The target was a 4-alpha-L-fucosyltransferase from Comamonas, possibly a single domain of the enzyme. Its site spanned a face of beta strands, adjoining loops and a short helix, where aromatic and proline side chains lay among arginines. The structures and binding effects described here were all computed, and none was measured.

Target sequence: MNTDIMRVEFSHHIDASEADAEGFYEYYYEYDIYRFTLGGLSLVVRSYSDTWEQASVLRLEEAGKSRPLQPKDLKMPLVQQAREHLQSLGKQELRWFNPRHARYDPL

Starting binder, an 89-residue minibinder: MKSKEELFIEIIRLIYKIIFDDENKEKYAEQAYELIMELISTYPSKKIDKIGERLSAMVNVLKEEKDIEKSLLYFAIQFTKANKEFKKL

Here is the predicted structure of the unmutated complex.
């Protein structure tokens, strides 16, 4: 049993309109997705290329169910290890969507 | 698991209830925040982020506005924008 080893899955994505005749995009979003898995739990994190020092926590997944991460979840080993991994990549700020502020806030 | 469409509709209904129910508006606002977080976390995209920000701002504004006519005008404008954004998904 090696419950101390977190799995990291990485994927790169581009979400863009078709370019117009002059080569301009109506929108162009480029980002990385990190999926961290430890002990049956997964944390999904997104980092946009134009703000690469930041990462946004999207959800926590367990047994096919998902929910938003909440500040109380910060003490989970999965979240702590994911934060450490992201910091090692230079991503100093982990964010979450705070609806009371209508924006993403630092955790 | 609720679809994007189901979540969007439920959030709009809660926001509408805030306008007319001063006694329960904080409860409806809390329920709307929870569903907005669910929408963003379940169907993440830049477009969904923008929709979530608009819906959250609608909750924040309307829970504090006491003038029903101003509230309805604001709701009509913001709902129209949110719906256009949603159709682009």
């Amino acid at each position: 049993m090696n419950t101390d080893i977190m799995r990291v899955e990485f994927s790169h994505h581009i979400d863009a309109s078709e370019a117009d005749a002059e080569g301009f995009y109506e929108y162009y979003y480029e980002y990385d997705i990190y999926r961290f898995t430890l002990g049956g739990l997964s944390l999904v994190v997104r980092s946009y290329s134009d703000t690469w020092e930041q990462a946004s926590v999207l959800r926590l997944e367990e047994a096919g169910k998902s929910r938003p991460l909440q500040p109380k979840d910060l003490k989970m080993p999965l979240v702590q290890q994911a934060r450490e991994h992201l910091q090692s990549l230079g991503k100093q700020e982990l964010r979450w969507f705070n609806p009371r502020h209508a924006r993403y806030d630092p955790l | 698991m609720k679809s994007k469409e189901e979540l969007f509709i439920e959030i709009i209904r809660l926001i509408y209830k805030i306008i007319f129910d001063d006694e329960n508006k904080e409860k409806y606002a809390e329920q709307a925040y929870e569903l907005i977080m669910e929408l963003i976390s379940t169907y993440p995209s830049k477009k969904i982020d923008k929709i979530g920000e608009r819906l959250s701002a609608m909750v924040n504004v309307l829970k504090e506005e006491k003038d029903i006519e101003k509230s309805l005008l604001y709701f009509a404008i913001q709902f129209t924008k949110a719906n256009k954004e949603f159709k682009k998904l």

The binder met the target through its second and third helices and the loop between them. Each candidate was built on the best design so far, called the baseline, and compared with it.

With Ser41→Asn, Pro44→Asp and Ser45→Asp in place, the target was predicted to be engaged far worse than by the baseline. Binder Ser41 had hydrogen-bonded through backbone to target Arg59, and loop residue Pro44 had rested on target Leu58. The candidate could not be placed reliably, perhaps because the loop had traded a rigid, nonpolar ring for charge.

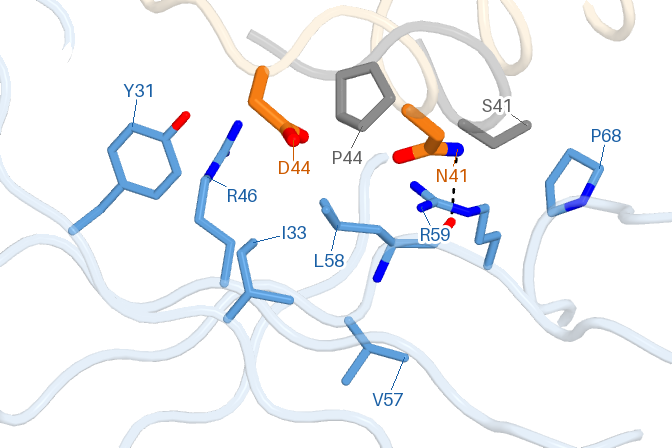
Ser41→Asn and Pro44→Asp near target Leu58, Arg59 and Pro68, with old side chains gray, new ones orange and target residues blue. These views use one predicted model apiece and draw its polar contacts as dashes; the text counts only contacts that most of the models share.

The predicted effect of Glu30→Gln, Lys46→Arg and Lys47→Phe was to weaken binding greatly. Binder Glu30 had formed a salt bridge with target Arg100, which neutral glutamine cannot do, and the lysines had lain against target Tyr27, Tyr29 and Tyr48. No dependable complex emerged to show which replacement mattered.

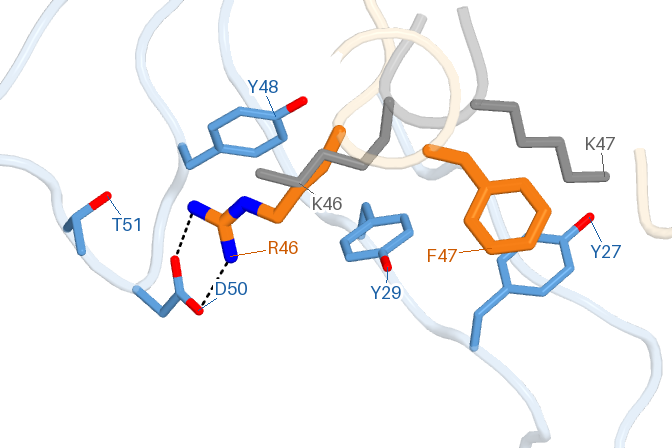
Lys46→Arg and Lys47→Phe near target Tyr27, Tyr29 and Tyr48.

When Lys46→Arg, Lys47→Glu and Glu53→Ile were modeled, the complex was stabilized, and this candidate became the baseline. At the start of helix 3, binder Arg46 kept contact with target Tyr48 and added a salt bridge to Asp50 and a hydrogen bond to Thr51. Binder Glu47 hydrogen-bonded to target Tyr29, while Ile53 brought a nonpolar side chain against target Ala102, Arg103 and Tyr104. Any of these could have helped, and the arginine alone evidently did not explain the previous loss.

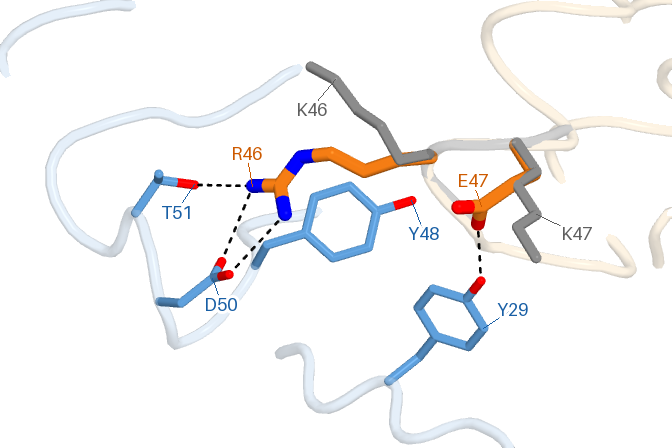
Lys46→Arg and Lys47→Glu near target Tyr29, Tyr48, Asp50 and Thr51, with the old binder laid onto the new pose.

The candidate with Tyr33→Trp, Ile53→Leu and Ser56→Pro showed a large loss in predicted affinity. Binder Tyr33 had covered target Pro99 and Arg100, and Ser56 had met Pro99 and Ala102. The new arrangement was uncertain, but a proline within helix 3 removes a backbone hydrogen bond and may have distorted it.

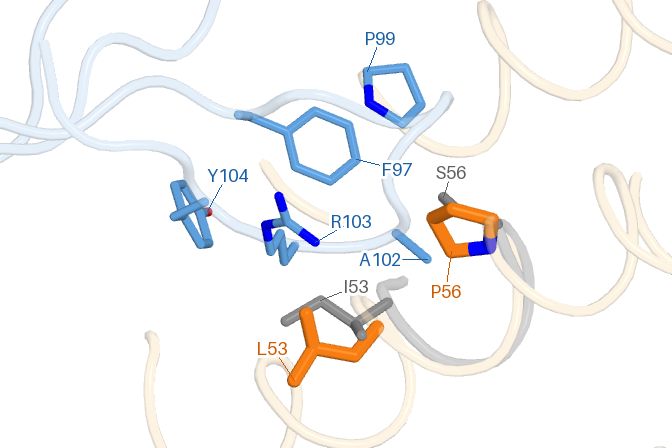
Ile53→Leu and Ser56→Pro, laid onto the earlier pose, near target Phe97, Pro99 and Ala102.

Carrying Glu30→Ser, Tyr33→Asp and Arg46→Gln, the binder was expected to engage the target much less well. These removed the charges that paired with target Arg100 and Asp50, along with the ring over target Pro99. That plausibly explained why no credible docking was found.

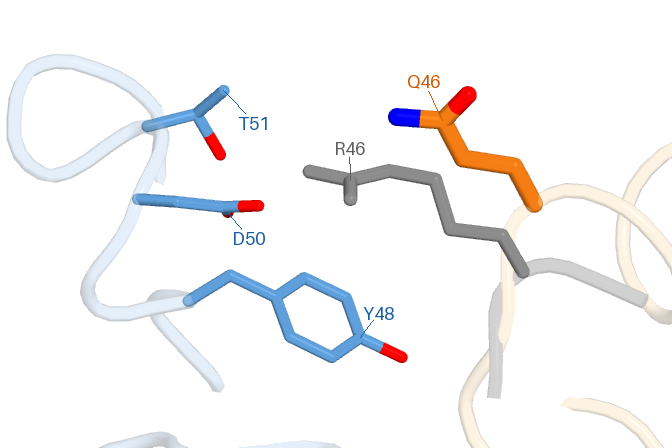
Arg46→Gln near target Tyr48, Asp50 and Thr51.

What Ser41→Gln, Glu47→Gln and Asn60→Asp did to computed binding was weaken it sharply, leaving the binder's position unresolved. The original residues had hydrogen-bonded to target Arg59, Tyr29 and the backbone of Pro99 and Arg100, respectively. Aspartate lacks asparagine's hydrogen-bond donor and may have been a poor partner for that backbone.

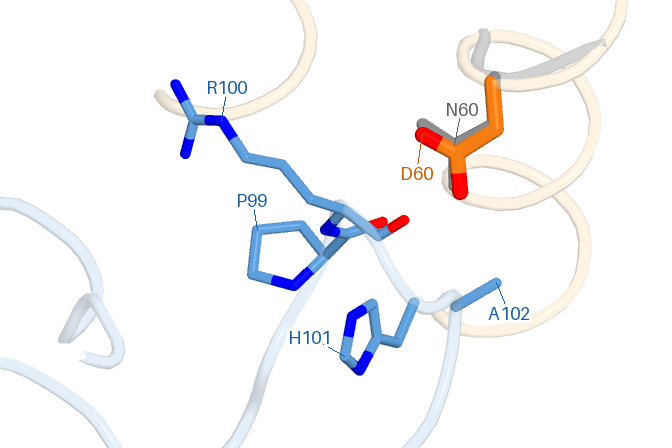
Asn60→Asp, laid onto the earlier pose, near target Pro99 and Arg100.

Modeling Tyr33→Ile, Asp49→Glu and Ile53→Asp strongly destabilized the complex, and no trustworthy structure resulted. Binder Asp49 had bonded to the target's Arg46 and Tyr104, a geometry that a longer side chain might miss. Aspartate at binder position 53 also put charge where isoleucine had packed, although the starting design had accommodated glutamate there.

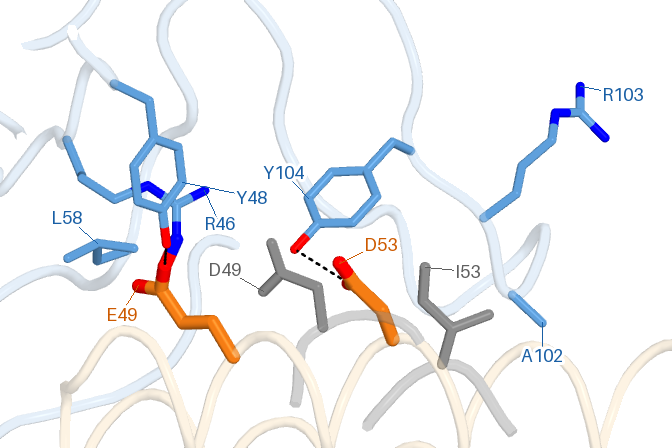
Asp49→Glu and Ile53→Asp near target Arg46, Ala102 and Tyr104.

For Glu30→Gln, Pro44→Asp and Glu47→Asp, predicted affinity fell steeply. Binder Pro44 had by then been resting on target Tyr31. With no reliable model, the cause stayed open, but the candidate gave up that ring and the charge facing target Arg100, and a shorter acid may not have reached target Tyr29.

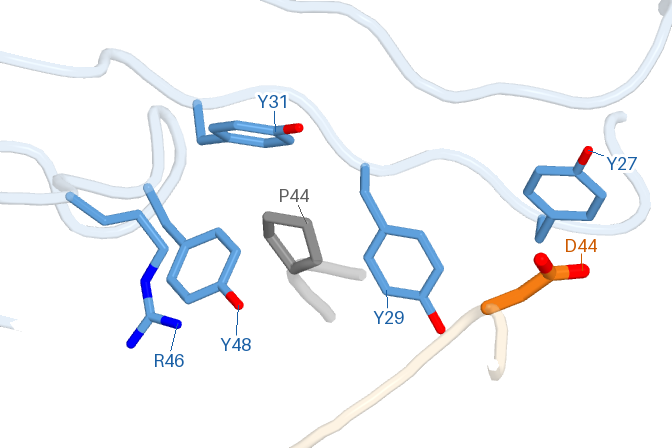
Pro44→Asp, laid onto the earlier pose, near target Tyr29 and Tyr31.

With Ser41→Gln, Glu47→Gln and Asn60→His, predicted engagement was far poorer than the baseline's, and the docking was indeterminate. Histidine might not have reproduced asparagine's bonds to the target backbone at Pro99 and Arg100. However, both glutamines had also accompanied Asn60→Asp, so they could have accounted for both losses.

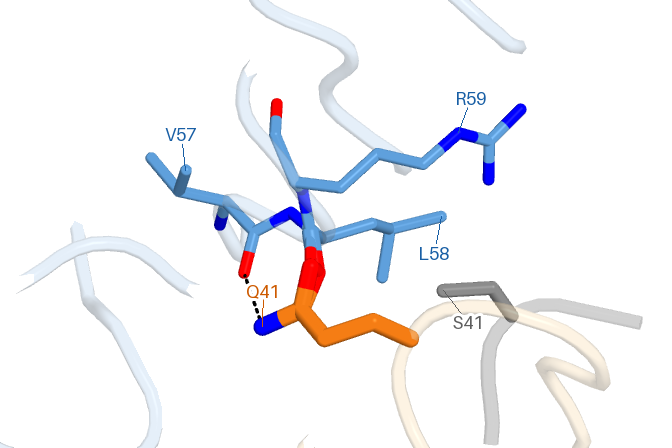
Ser41→Gln near target Val57, Leu58 and Arg59.

Together, Tyr16→Lys, Met37→Gly and Ser56→Gly strengthened predicted binding and were carried forward. Binder Met37, in helix 2, had lain against target Arg59, Ser66, Arg67 and Pro68, whereas Gly37 only grazed Pro68 and Pro99. Gly56 likewise just brushed target Pro99 and Ala102, and binder position 16 made no lasting contact before or after.

Removing bulk may have let the helices settle differently. Binder Ile36 now met target Pro99, Ser41 met Pro68, and Pro44 returned to Leu58, although the hydrogen bond from Ser41 to target Arg59 was lost.

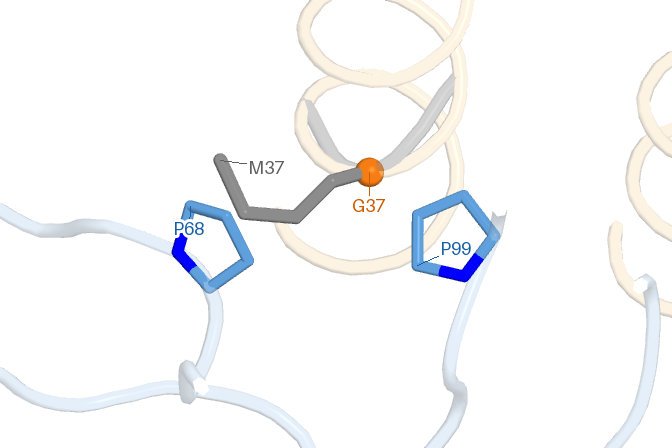
Met37→Gly near target Pro68 and Pro99, with the old binder laid onto the new pose.

When Glu38→Arg, Glu47→Asn and Gly56→Asp were modeled, the complex was severely destabilized and could not be defined with confidence. Binder Glu38 had only skimmed target Pro68. Asparagine may have fallen short of target Tyr29, and aspartate may have crowded target Pro99 and Ala102, where serine and glycine had fitted.

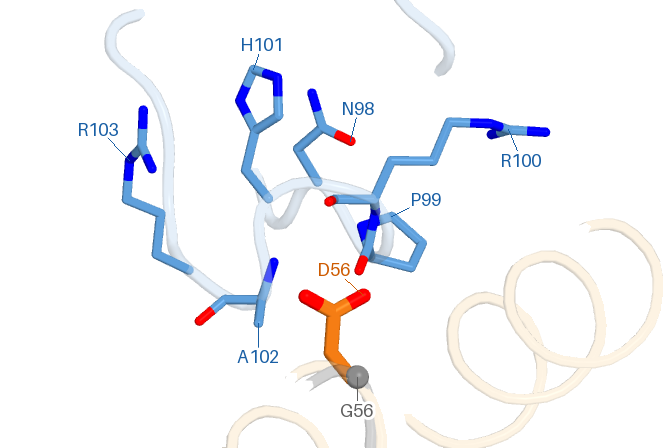
Gly56→Asp, laid onto the earlier pose, near target Pro99 and Ala102.

The candidate bearing Ser45→Met, Arg46→Lys and Glu47→Lys lost much of its predicted affinity and had no settled placement. Restoring the starting lysines probably cost the bonds to target Asp50, Thr51 and Tyr29. Methionine also added bulk to the binder's loop, where serine had made only glancing contact with the target's Arg46 and Tyr48.

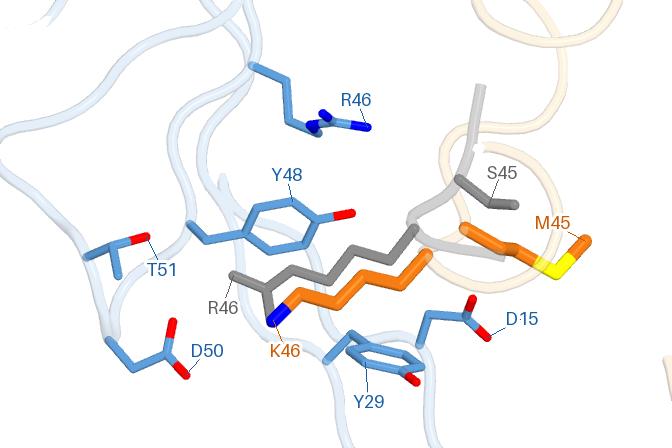
Arg46→Lys and Ser45→Met near target Tyr29, Tyr48, Asp50 and Thr51.

With Glu30→Leu, Gly37→Leu and Asn60→Leu, the target was engaged far worse in the prediction, which gave no convincing complex. Leucine could supply neither the salt bridge to target Arg100 nor a side-chain hydrogen bond to its backbone. It also refilled the space beside target Pro68, though methionine had once fitted there.

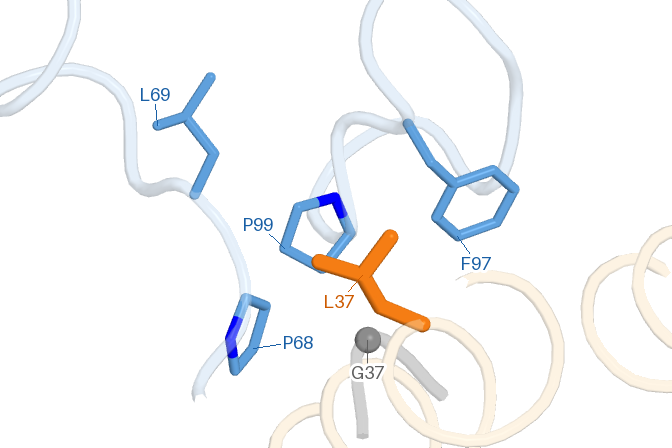
Gly37→Leu near target Pro68, Phe97 and Pro99.

The computed effect of Ser45→Met, Gly52→Phe and Asn60→Trp was much weaker binding. Binder Gly52 had sat at the edge of target Phe97, and Asn60 had bonded to the backbone of target Arg100. The larger side chains may have lacked room, but the model was too uncertain to locate a clash.

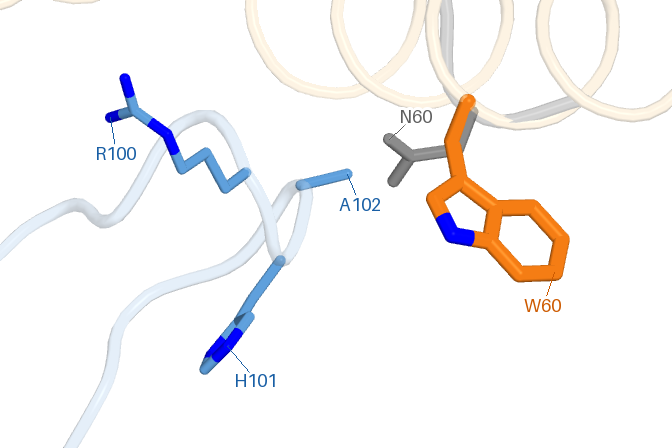
Asn60→Trp, laid onto the earlier pose, near target Arg100, His101 and Ala102.

Once Ser41→Ile, Pro44→Leu and Ser45→Lys were modeled, the complex was greatly destabilized, although the binder still docked. Binder Ile41 extended serine's contact with target Pro68 to Leu58, Arg59 and Arg67. Leu44 lay on target Tyr31 instead of Leu58, and Lys45 brushed target Asp15 and Tyr48. These contacts did not explain the loss, though removing proline may have loosened the loop.

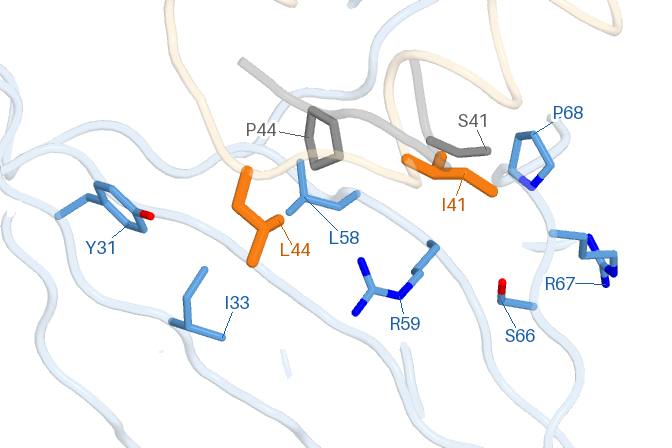
Ser41→Ile and Pro44→Leu near target Tyr31, Leu58, Arg59 and Pro68.

The candidate with Lys27→Glu, Gly52→Ala and Lys70→Phe showed a gain in predicted affinity and became the baseline. Binder Ala52 sat against target Phe97, which glycine had hardly reached, while binder Ile36 lost its contact with that ring. Alanine's methyl group could have filled a small gap and steadied helix 3. Binder positions 27 and 70 had no persistent target contact before or after, but indirect effects could not be excluded.

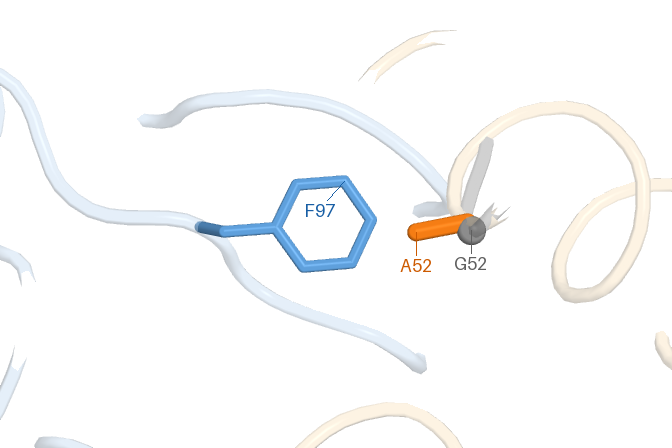
Gly52→Ala beside target Phe97.

With Glu30→Asp, Tyr33→Glu and Glu47→Leu in place, the binder was predicted to hold the target far less well, and its orientation was unclear. Aspartate kept the charge facing target Arg100 but shortened its reach. The other replacements removed the aromatic cover on target Pro99 and the hydrogen-bonding partner of target Tyr29, both plausible costs.

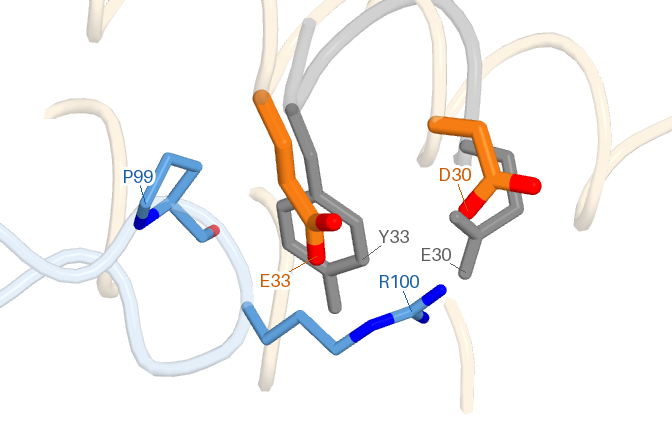
Tyr33→Glu and Glu30→Asp near target Pro99 and Arg100.

What Ile40→Trp, Glu47→Thr and Ile53→Val did to predicted binding was weaken it substantially. Binder Trp40 kept isoleucine's contact with target Phe97, reached Val57 and Leu58, and hydrogen-bonded to Tyr104. However, Thr47 lost hold of target Tyr29, and the smaller Val53 scarcely met target Phe97 and Ala102. Those losses may have outweighed the broader contact, or tryptophan itself may have fitted poorly.

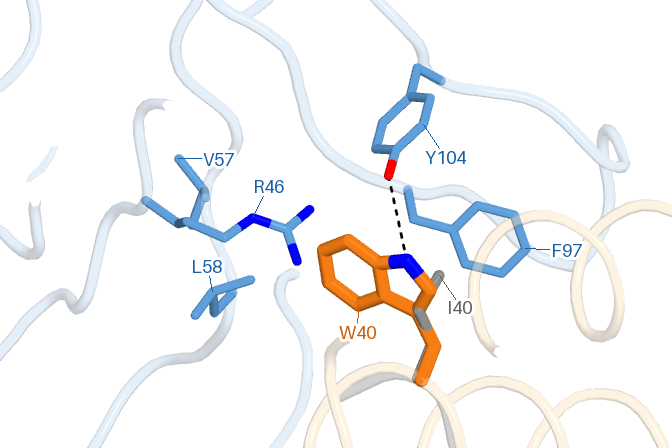
Ile40→Trp near target Val57, Leu58, Phe97 and Tyr104.

The best design overall was the baseline carrying Tyr16→Lys, Lys27→Glu, Met37→Gly, Lys46→Arg, Lys47→Glu, Gly52→Ala, Glu53→Ile, Ser56→Gly and Lys70→Phe. It was predicted to bind far better than the start, with a confidently modeled interface.

Final sequence: MKSKEELFIEIIRLIKKIIFDDENKEEYAEQAYELIGELISTYPSREIDKIAIRLGAMVNVLKEEKDIEFSLLYFAIQFTKANKEFKKL

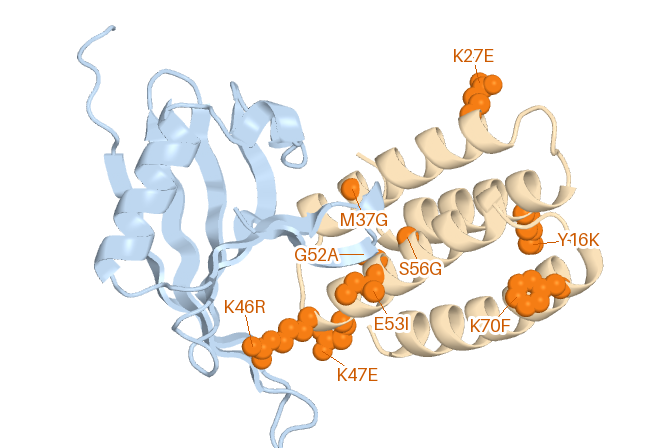
The whole final complex, with the target pale blue, the binder pale orange and side chains that differ from the start as orange spheres.

Because replacements always came in groups, the preferences at single positions remained inferences. The predictions favored a nonpolar center, with binder Ile40, Ala52 and Ile53 around target Phe97, and binder Tyr33 and Ile36 over target Pro99. Nearby, they favored very small residues at binder positions 37 and 56, and a loop that kept Ser41 against target Pro68 and Pro44 against target Leu58.

Around that center, they favored polar side chains of matching length and charge. Binder Glu30 paired with target Arg100, and Asn60 bonded to that residue's backbone. Binder Arg46 reached target Asp50 and Thr51, Glu47 bonded to target Tyr29, and Asp49 to target Tyr104. The predictions disfavored candidates that shortened or neutralized these partners, put charge or bulk in the loop, or placed proline, aspartate or a large ring in the close-fitting stretch of helix 3.